# Reading an antibody interface on a Streptomyces ASCH domain

The target is an ASCH domain-containing protein from Streptomyces, and the sequence used here may cover just one domain of it. Its binding site combines helices, strands and loops, with hydrophobic side chains lying among polar and charged ones.

Target sequence: MTTLKRALLLSVHPQYAEAILLGTKTVEIRRQRVAVEPGIPLILYGTSPTKALLGAARIATVEVGHPDAIWELHHEHVGVDRVVFDRYVQAAPEVTALGIEEPITFAEPIPLARIRRALEFRPPQSYQYVSDSFVRDLVLRYPVAKELTKLMTESR

The starting antibody Fv: VH: EVQLVESGGGLVQPGGSLRLSCAASGFTLSSYWIHWVRQAPGKGLEWVASINPKTGTTSYADSVKGRFTISADTSKNTAYLQMNSLRAEDTAVYYCAREGEDDEYDSGMVIAYLDYWGQGTLVTVSS VL: DIQMTQSPSSLSASVGDRVTITCRASQSIYDSLAWYQQKPGKAPKLLIYSANTLQSGVPSRFSGSRSGTDFTLTISSLQPEDFATYYCQQTLSSRWTFGQGTKVEIK

In silico complex, binder last:
Amino acid sequence: MTTLKRALLLSVHPQYAEAILLGTKTVEIRRQRVAVEPGIPLILYGTSPTKALLGAARIATVEVGHPDAIWELHHEHVGVDRVVFDRYVQAAPEVTALGIEEPITFAEPIPLARIRRALEFRPPQSYQYVSDSFVRDLVLRYPVAKELTKLMTESR
Amino acid sequence: EVQLVESGGGLVQPGGSLRLSCAASGFTLSSYWIHWVRQAPGKGLEWVASINPKTGTTSYADSVKGRFTISADTSKNTAYLQMNSLRAEDTAVYYCAREGEDDEYDSGMVIAYLDYWGQGTLVTVSS
Amino acid sequence: DIQMTQSPSSLSASVGDRVTITCRASQSIYDSLAWYQQKPGKAPKLLIYSANTLQSGVPSRFSGSRSGTDFTLTISSLQPEDFATYYCQQTLSSRWTFGQGTKVEIK
């Protein structure tokens, strides 16, 4: 019944974006609260040196907790060892675990230089919401992103 | 003009101790992870220890854990490697190196590469 | 730990030759690989990070590429100052590991 009206666009280091899109990393950790609801589409922006949209997925779960608890629950899915995790979370009292499903790799990256001009896009510091109209404009201009529309409908 | 200068190497007997220094200039030590990497004569590179000088967080290779201690004095812009219970296999040139910055994004977890290295200081452990 | 296997251990080449050095990771490391150049008696110098991105100030004759877990450093036209030992390093795991090195010698 309800069509989802927004997506999450996430800035991710290219190596972890690749891991997400291959399905070997199914949990993304952010050291601050990320105010998103489960079920929305996720768009991955690979940061420097890649600087491109790489693919999409669906946010399956959103969990906030103490780093130790999040590690205990999700360590097999975060795609890094404990030292890398600890380096990132440092002394944060809580972190957000984003569960990720339905990864879609674009057939080729969509470079920032092209999107910036066409859609007045600026990559976020960490994440941002984008409207369903932004997604539709992206897909119209860049057919490699066409499967993203499959994620814009409410799952279950 | 980023520079790292190691000092404190020398000849020491097995079981002895040395403290290496890594004096940083051209950047603020507390803004970067600092690493020690060693190279035994005629051999390749081996990571030894790491520190975040701002938080004091450290990590060590198994071969040195319990014997070596990495530390930093941000007021002197200097990192240190205290080496105790030295063994012949610790003989090496010891380099300090700076971990390169990521871009300005808060983009999740990352481990970066070593963008600047010091000249190295030779430690010889021999009876 | 992630093992990095370099080949060859050494090679001889002439100025102007195209040189290729290979590094294989024991598991996927994605693009998390750096290349370093080390001349005798000197510290290593970063050449390439993220598998194929040149560090600032590195000549364009150096390039990096990846195919799965195989990584390649290429010098398109070897210069006299390029005779050195080259190391790869994986940057995915915090327990950093380096390849054993490849010595490039003048023929």

Numbering runs sequentially along each chain. All structures and binding effects here are computed and would need confirming by experiment.

Heavy-chain CDR-H3 supplies much of the initial interface, while the light chain touches the target around Glu18, Pro49 and Asp81. Each mutant is built on and compared with the reference, the best design so far.

## Heavy-chain Met109→Tyr

Met109→Tyr, in CDR-H3, is predicted to impair binding. The methionine nestles against target Ile29, Val80, Phe85 and Tyr88, whereas the mutant cannot be placed reliably. This largely hydrophobic pocket may be a poor home for a hydroxyl group.

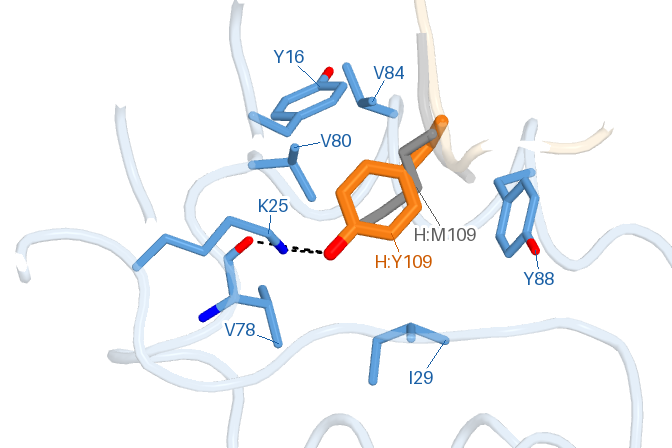
Heavy-chain Met109→Tyr near target Ile29, Val80 and Tyr88, with the old side chain gray, the new one orange and target residues blue. In every panel, a dashed line is a polar contact in that particular model; the discussion ignores those that don't recur across predictions.

## Heavy-chain Asp103→Leu and Ser107→Val

Together, these CDR-H3 substitutions bring a predicted gain and become the reference. Ser107 lies against target Val12 and His13; valine instead meets Ser11 and Thr47 and makes a backbone hydrogen bond to Arg30. Heavy-chain Asp106 also gains a hydrogen bond to target Tyr88, though some light-chain contacts disappear.

Asp103 only grazes target Thr47, and leucine finds no consistent partner. Valine's compact nonpolar surface is therefore the more visible explanation, but the two effects cannot be separated.

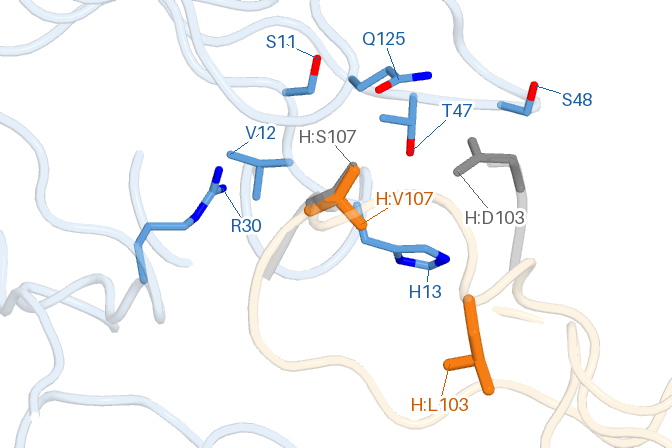
Heavy-chain Ser107→Val, from the pair with Asp103→Leu, near target Ser11, Arg30 and Thr47.

## Heavy-chain Gly108→Arg

A large predicted loss follows Gly108→Arg in CDR-H3. Glycine sits just within reach of target Glu28, Ile29, Arg30 and Tyr88, and arginine yields no dependable pose. Burying a positive charge near Arg30 could be the difficulty.

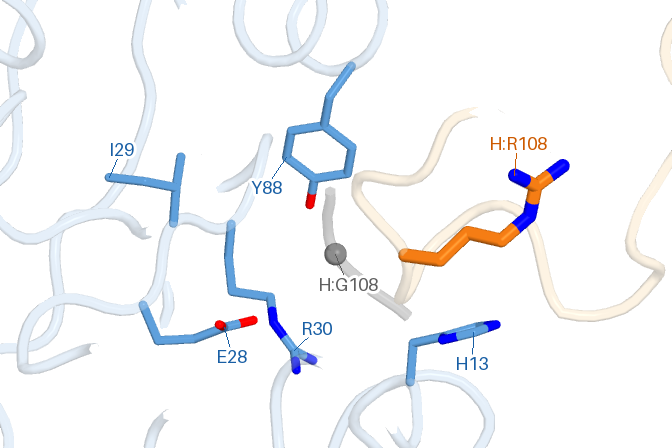
Heavy-chain Gly108→Arg among target Glu28, Ile29, Arg30 and Tyr88.

## Heavy-chain Gly108→Phe

Gly108→Phe is predicted to be tolerated, with no clear gain, so glycine stays. The ring reaches target Tyr16, Glu28, Ile29, Val80, Phe85 and Tyr88, much of the pocket used by heavy-chain Met109. The pose shifts, and heavy-chain Asp106 and Val107 lose their hydrogen bonds to target Tyr88 and Arg30. Bulk can fit here, but the new packing seems only to offset what it displaces.

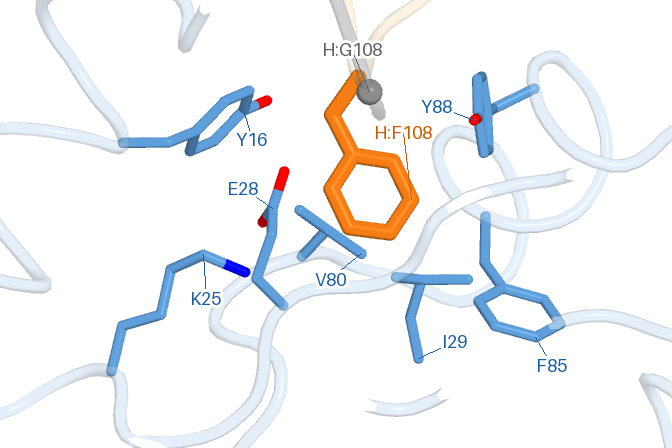
Heavy-chain Gly108→Phe with target Tyr16, Ile29, Phe85 and Tyr88.

## Heavy-chain Val107→Met and light-chain Tyr49→Leu

This pair underperforms badly in silico. In the reference, Val107 fits against target Ser11 and Thr47, and the framework residue Tyr49 rests on target Pro49. The mutant has no trustworthy pose. Either a longer chain at heavy-chain 107 or the loss of ring-on-proline packing could be responsible.

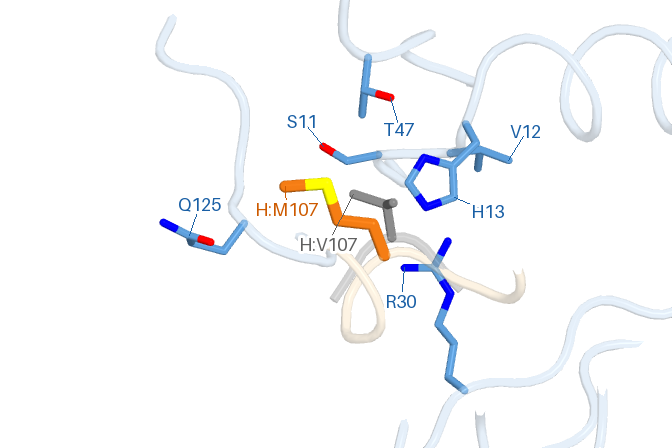
Heavy-chain Val107→Met near target Ser11, Arg30 and Thr47.

## Heavy-chain Tyr105→Met

Replacing CDR-H3 Tyr105 with methionine gives a predicted loss. Tyrosine leans on target Gln125, while the mutant's placement is uncertain. A flat, rigid ring may support this contact better than a flexible chain.

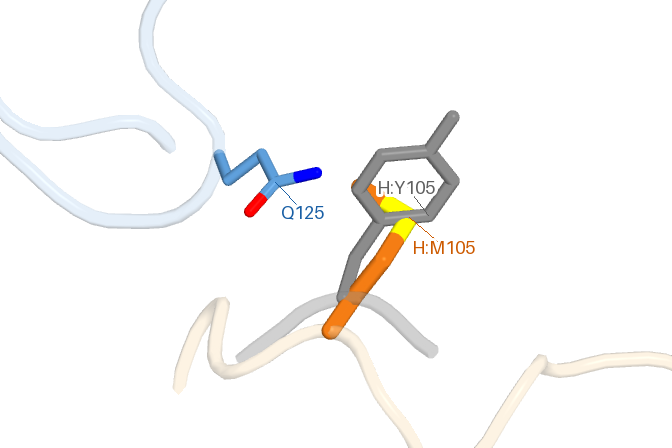
Heavy-chain Tyr105→Met beside target Gln125.

## Heavy-chain Met109→Phe

Met109→Phe is predicted to improve binding and is carried forward. Phenylalanine keeps methionine's contacts with target Ile29, Val80, Phe85 and Tyr88 and adds Tyr16, Val78 and Val84. Nearby, heavy-chain Asp106 gains a hydrogen bond to the backbone of target Arg31. The ring appears to fill the pocket more completely, without tyrosine's polar tip.

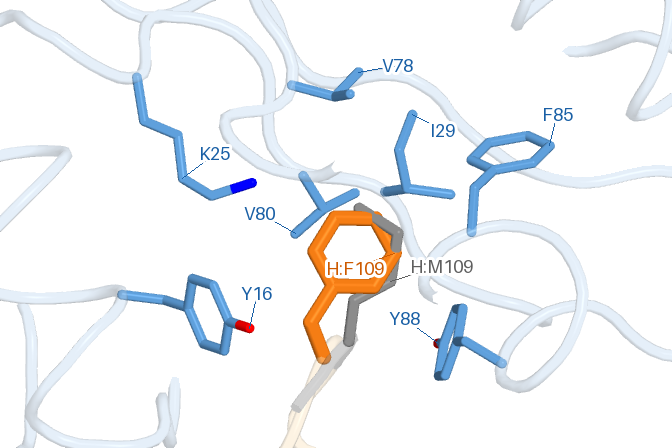
Heavy-chain Met109→Phe among target Tyr16, Ile29, Val78, Val80, Phe85 and Tyr88.

## Heavy-chain Leu103→Thr and Val107→Ser

The mutant carrying Leu103→Thr and Val107→Ser underperforms in silico. At position 103, both side chains merely brush target Arg31. Serine at 107 touches target Ser11, Val12 and His13 but lacks valine's Thr47 contact and backbone bond to Arg30. Heavy-chain Trp33 also leaves target Arg87. This fits a preference for valine, although position 103 again changes alongside it.

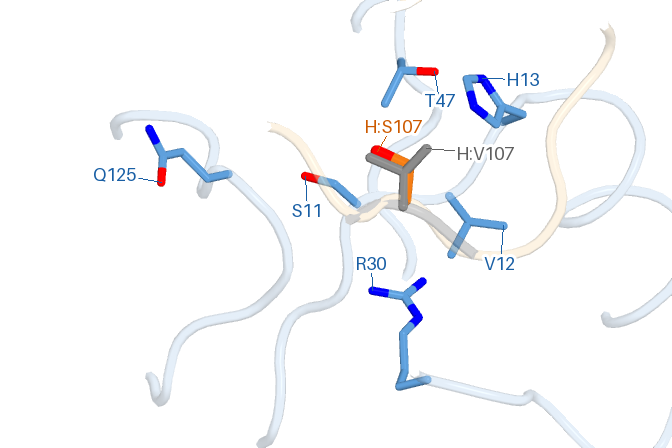
Heavy-chain Val107→Ser near target Ser11, Val12, His13 and Thr47.

## Heavy-chain Phe109→Ile and light-chain Tyr30→Leu

Combining these substitutions is predicted to be damaging. Isoleucine retains the core of the pocket but misses target Tyr16, Val78 and Val84. In CDR-L1, Tyr30 is only loosely near target Asp81, and leucine settles on Val80. An underfilled pocket is a plausible cause, though the light-chain substitution may contribute.

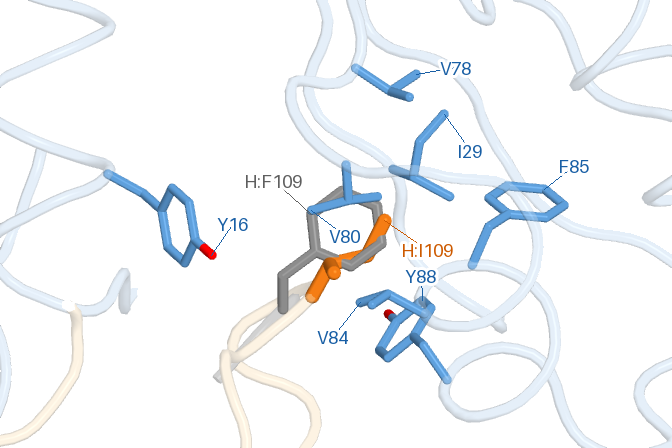
Heavy-chain Phe109→Ile with target Tyr16, Ile29, Val78 and Val84.

## Heavy-chain Val107→Met

On its own, Val107→Met produces a large predicted loss. Valine's fit against target Ser11 and Thr47 gives way to an unresolved pose. This substitution could thus account for the earlier result with light-chain Tyr49→Leu. Since serine and valine both find a place here, the space probably suits only short side chains.

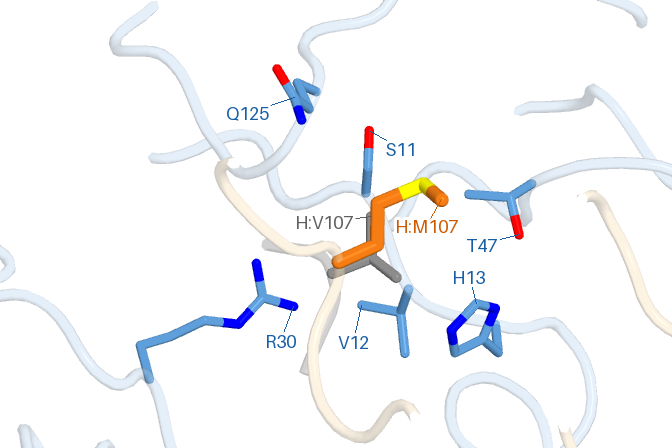
Heavy-chain Val107→Met beside target Ser11, Val12 and Thr47.

## Light-chain Asp31→Ser

Asp31→Ser, in CDR-L1, leaves predicted binding essentially unchanged and is not kept. Aspartate skims target Gln15 and serine skims Glu18, while CDR-H3 trades a few contacts. Neither side chain is much engaged in this pose, which may be why removing the charge matters little.

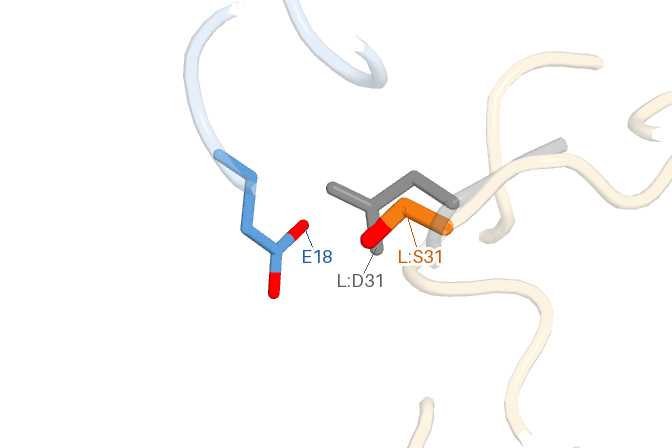
Light-chain Asp31→Ser near target Glu18, with the old binder laid onto the new pose.

## Heavy-chain Trp33→Glu and Phe109→Met

These two substitutions are predicted to impair binding severely. The mutant has no reliable pose, and it gives up both the CDR-H1 tryptophan lying on target Arg87 and the ring in the hydrophobic pocket. Methionine is already the less favored choice at 109, so the share due to glutamate is unknown. Any attraction it has for Arg87 does not rescue the pair.

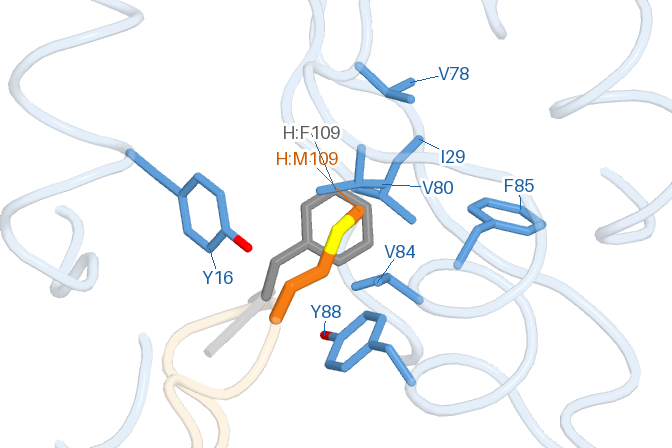
Heavy-chain Phe109→Met among target Tyr16, Ile29, Phe85 and Tyr88.

## Light-chain Trp96→Ala

Trp96→Ala, in CDR-L3, is predicted to be neutral, and the reference stands. Tryptophan has only a glancing contact with target Arg87, and alanine has no consistent one. Elsewhere, light-chain Ser32 gains a hydrogen bond to target Gln15, while light-chain Asp31 comes close to the like-charged Glu18. Despite its size, the tryptophan seems to contribute little to this interface.

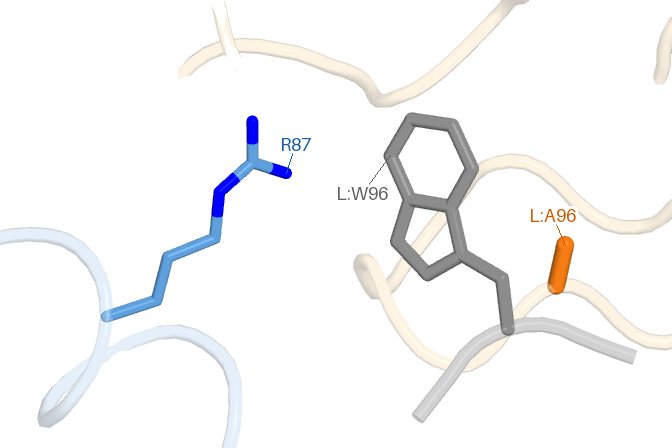
Light-chain Trp96→Ala near target Arg87.

## Heavy-chain Phe109→Tyr

Phe109→Tyr is predicted to be highly damaging. Phenylalanine is enclosed by target residues including Ile29, Val78, Val80 and Phe85, but tyrosine again has no convincing placement. The two differ by a single hydroxyl, suggesting that the pocket lacks either the room or a hydrogen-bond partner for it.

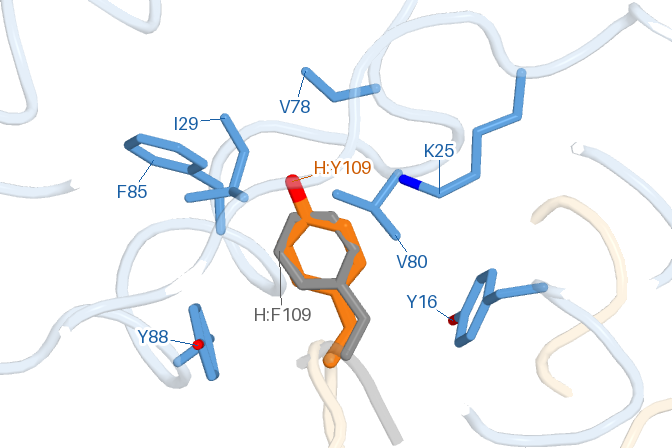
Heavy-chain Phe109→Tyr with target Tyr16, Val78, Val80 and Phe85.

## Heavy-chain Asp106→Ser and Phe109→Glu

The predicted loss from this CDR-H3 pair is large. Asp106 ties into target Arg30, Arg31, Tyr88 and Ser126 through hydrogen bonds, and Phe109 fills the pocket. With both replaced, the pose is undetermined. Serine may fall short of aspartate's partners, and glutamate would be costly to bury, but neither is tested alone.

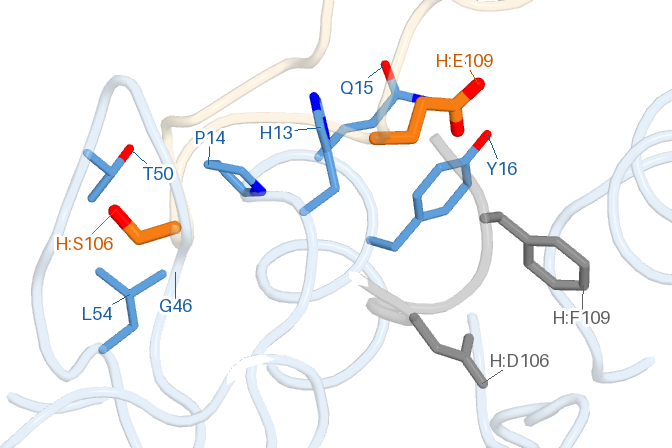
Heavy-chain Phe109→Glu and Asp106→Ser laid onto the earlier design's pose, with target His13, Pro14, Gln15 and Tyr16.

## Heavy-chain Glu104→Lys

Glu104→Lys, in CDR-H3, brings a large predicted gain and becomes the reference. Both side chains scarcely reach target Gln125, so direct contacts do not explain it.

The pose shifts, however. Heavy-chain Trp33 gains packing on target Val83 and Asp86, and heavy-chain Thr55 hydrogen-bonds to Asp86. Meanwhile, heavy-chain Phe109 leaves target Ile29, and the bonds from heavy-chain Asp106 and Val107 to target Arg31 and Arg30 are lost. Reversing a charge in this acidic loop may change how it sits.

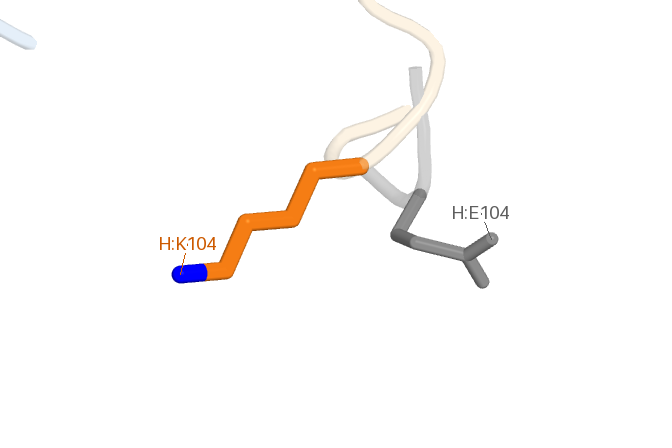
Heavy-chain Glu104→Lys, with no target residue close enough to be drawn.

## Light-chain Tyr30→Lys

With Tyr30→Lys, the design underperforms by a wide margin in silico. In the current reference, this CDR-L1 tyrosine lies across target His13, Pro14, Gln15 and Pro49, whereas lysine only brushes Gly79. The pose moves, and the recently gained heavy-chain contacts with target Val83 and Asp86 vanish. The ring probably helps hold this orientation in a way a flexible, charged chain cannot.

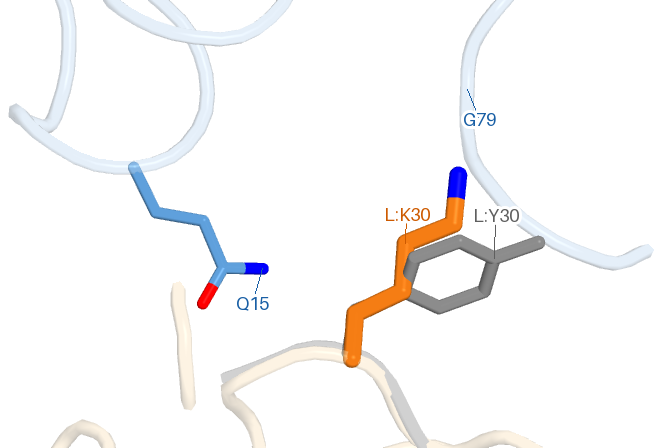
Light-chain Tyr30→Lys with target Gln15 and Gly79, the old binder laid onto the new pose.

## What the predictions favor

The best design carries heavy-chain Asp103→Leu, Glu104→Lys, Ser107→Val and Met109→Phe. It far outperforms the start in silico, and its interface is modelled with confidence.

Final design: VH: EVQLVESGGGLVQPGGSLRLSCAASGFTLSSYWIHWVRQAPGKGLEWVASINPKTGTTSYADSVKGRFTISADTSKNTAYLQMNSLRAEDTAVYYCAREGEDLKYDVGFVIAYLDYWGQGTLVTVSS VL: DIQMTQSPSSLSASVGDRVTITCRASQSIYDSLAWYQQKPGKAPKLLIYSANTLQSGVPSRFSGSRSGTDFTLTISSLQPEDFATYYCQQTLSSRWTFGQGTKVEIK

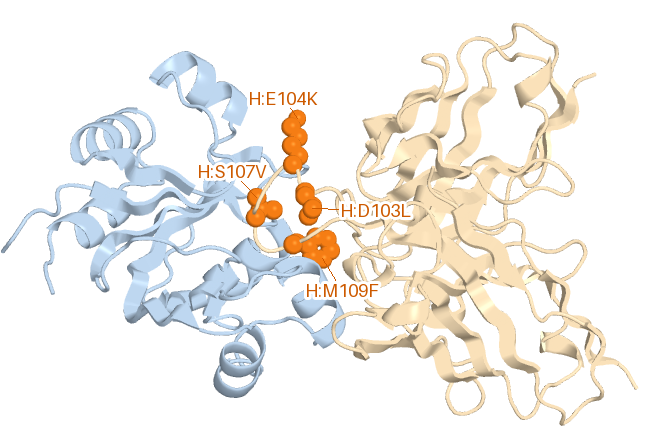
The final complex, with the target pale blue, the binder pale orange and side chains that differ from the start as orange spheres.

The predictions favor a CDR-H3 with phenylalanine at heavy-chain 109, finally seated against target His13, Tyr16 and Val84, and a compact valine at 107 beside target Ser11, Val12 and Thr47. Heavy-chain Asp106 hydrogen-bonds to target Arg30, Gln32, Tyr88, Gln125 and Ser126, and Tyr105 offers a ring to Gln125. Lysine is preferred to glutamate at heavy-chain 104, apparently for indirect reasons.

Aromatic side chains flank this core: light-chain Tyr30 on target His13, Pro14, Gln15 and Pro49, and heavy-chain Trp33 on target Val83, Asp86 and Arg87. Heavy-chain Glu99 forms a salt bridge with Arg87, and heavy-chain Thr55 and Thr57 hydrogen-bond to Asp86, though these three are never varied. Light-chain 31 and 96 look permissive, at least before the pose shift.

The choices the predictions disfavor most clearly are tyrosine at heavy-chain 109, methionine at 105 or 107, arginine at 108, and lysine at light-chain 30.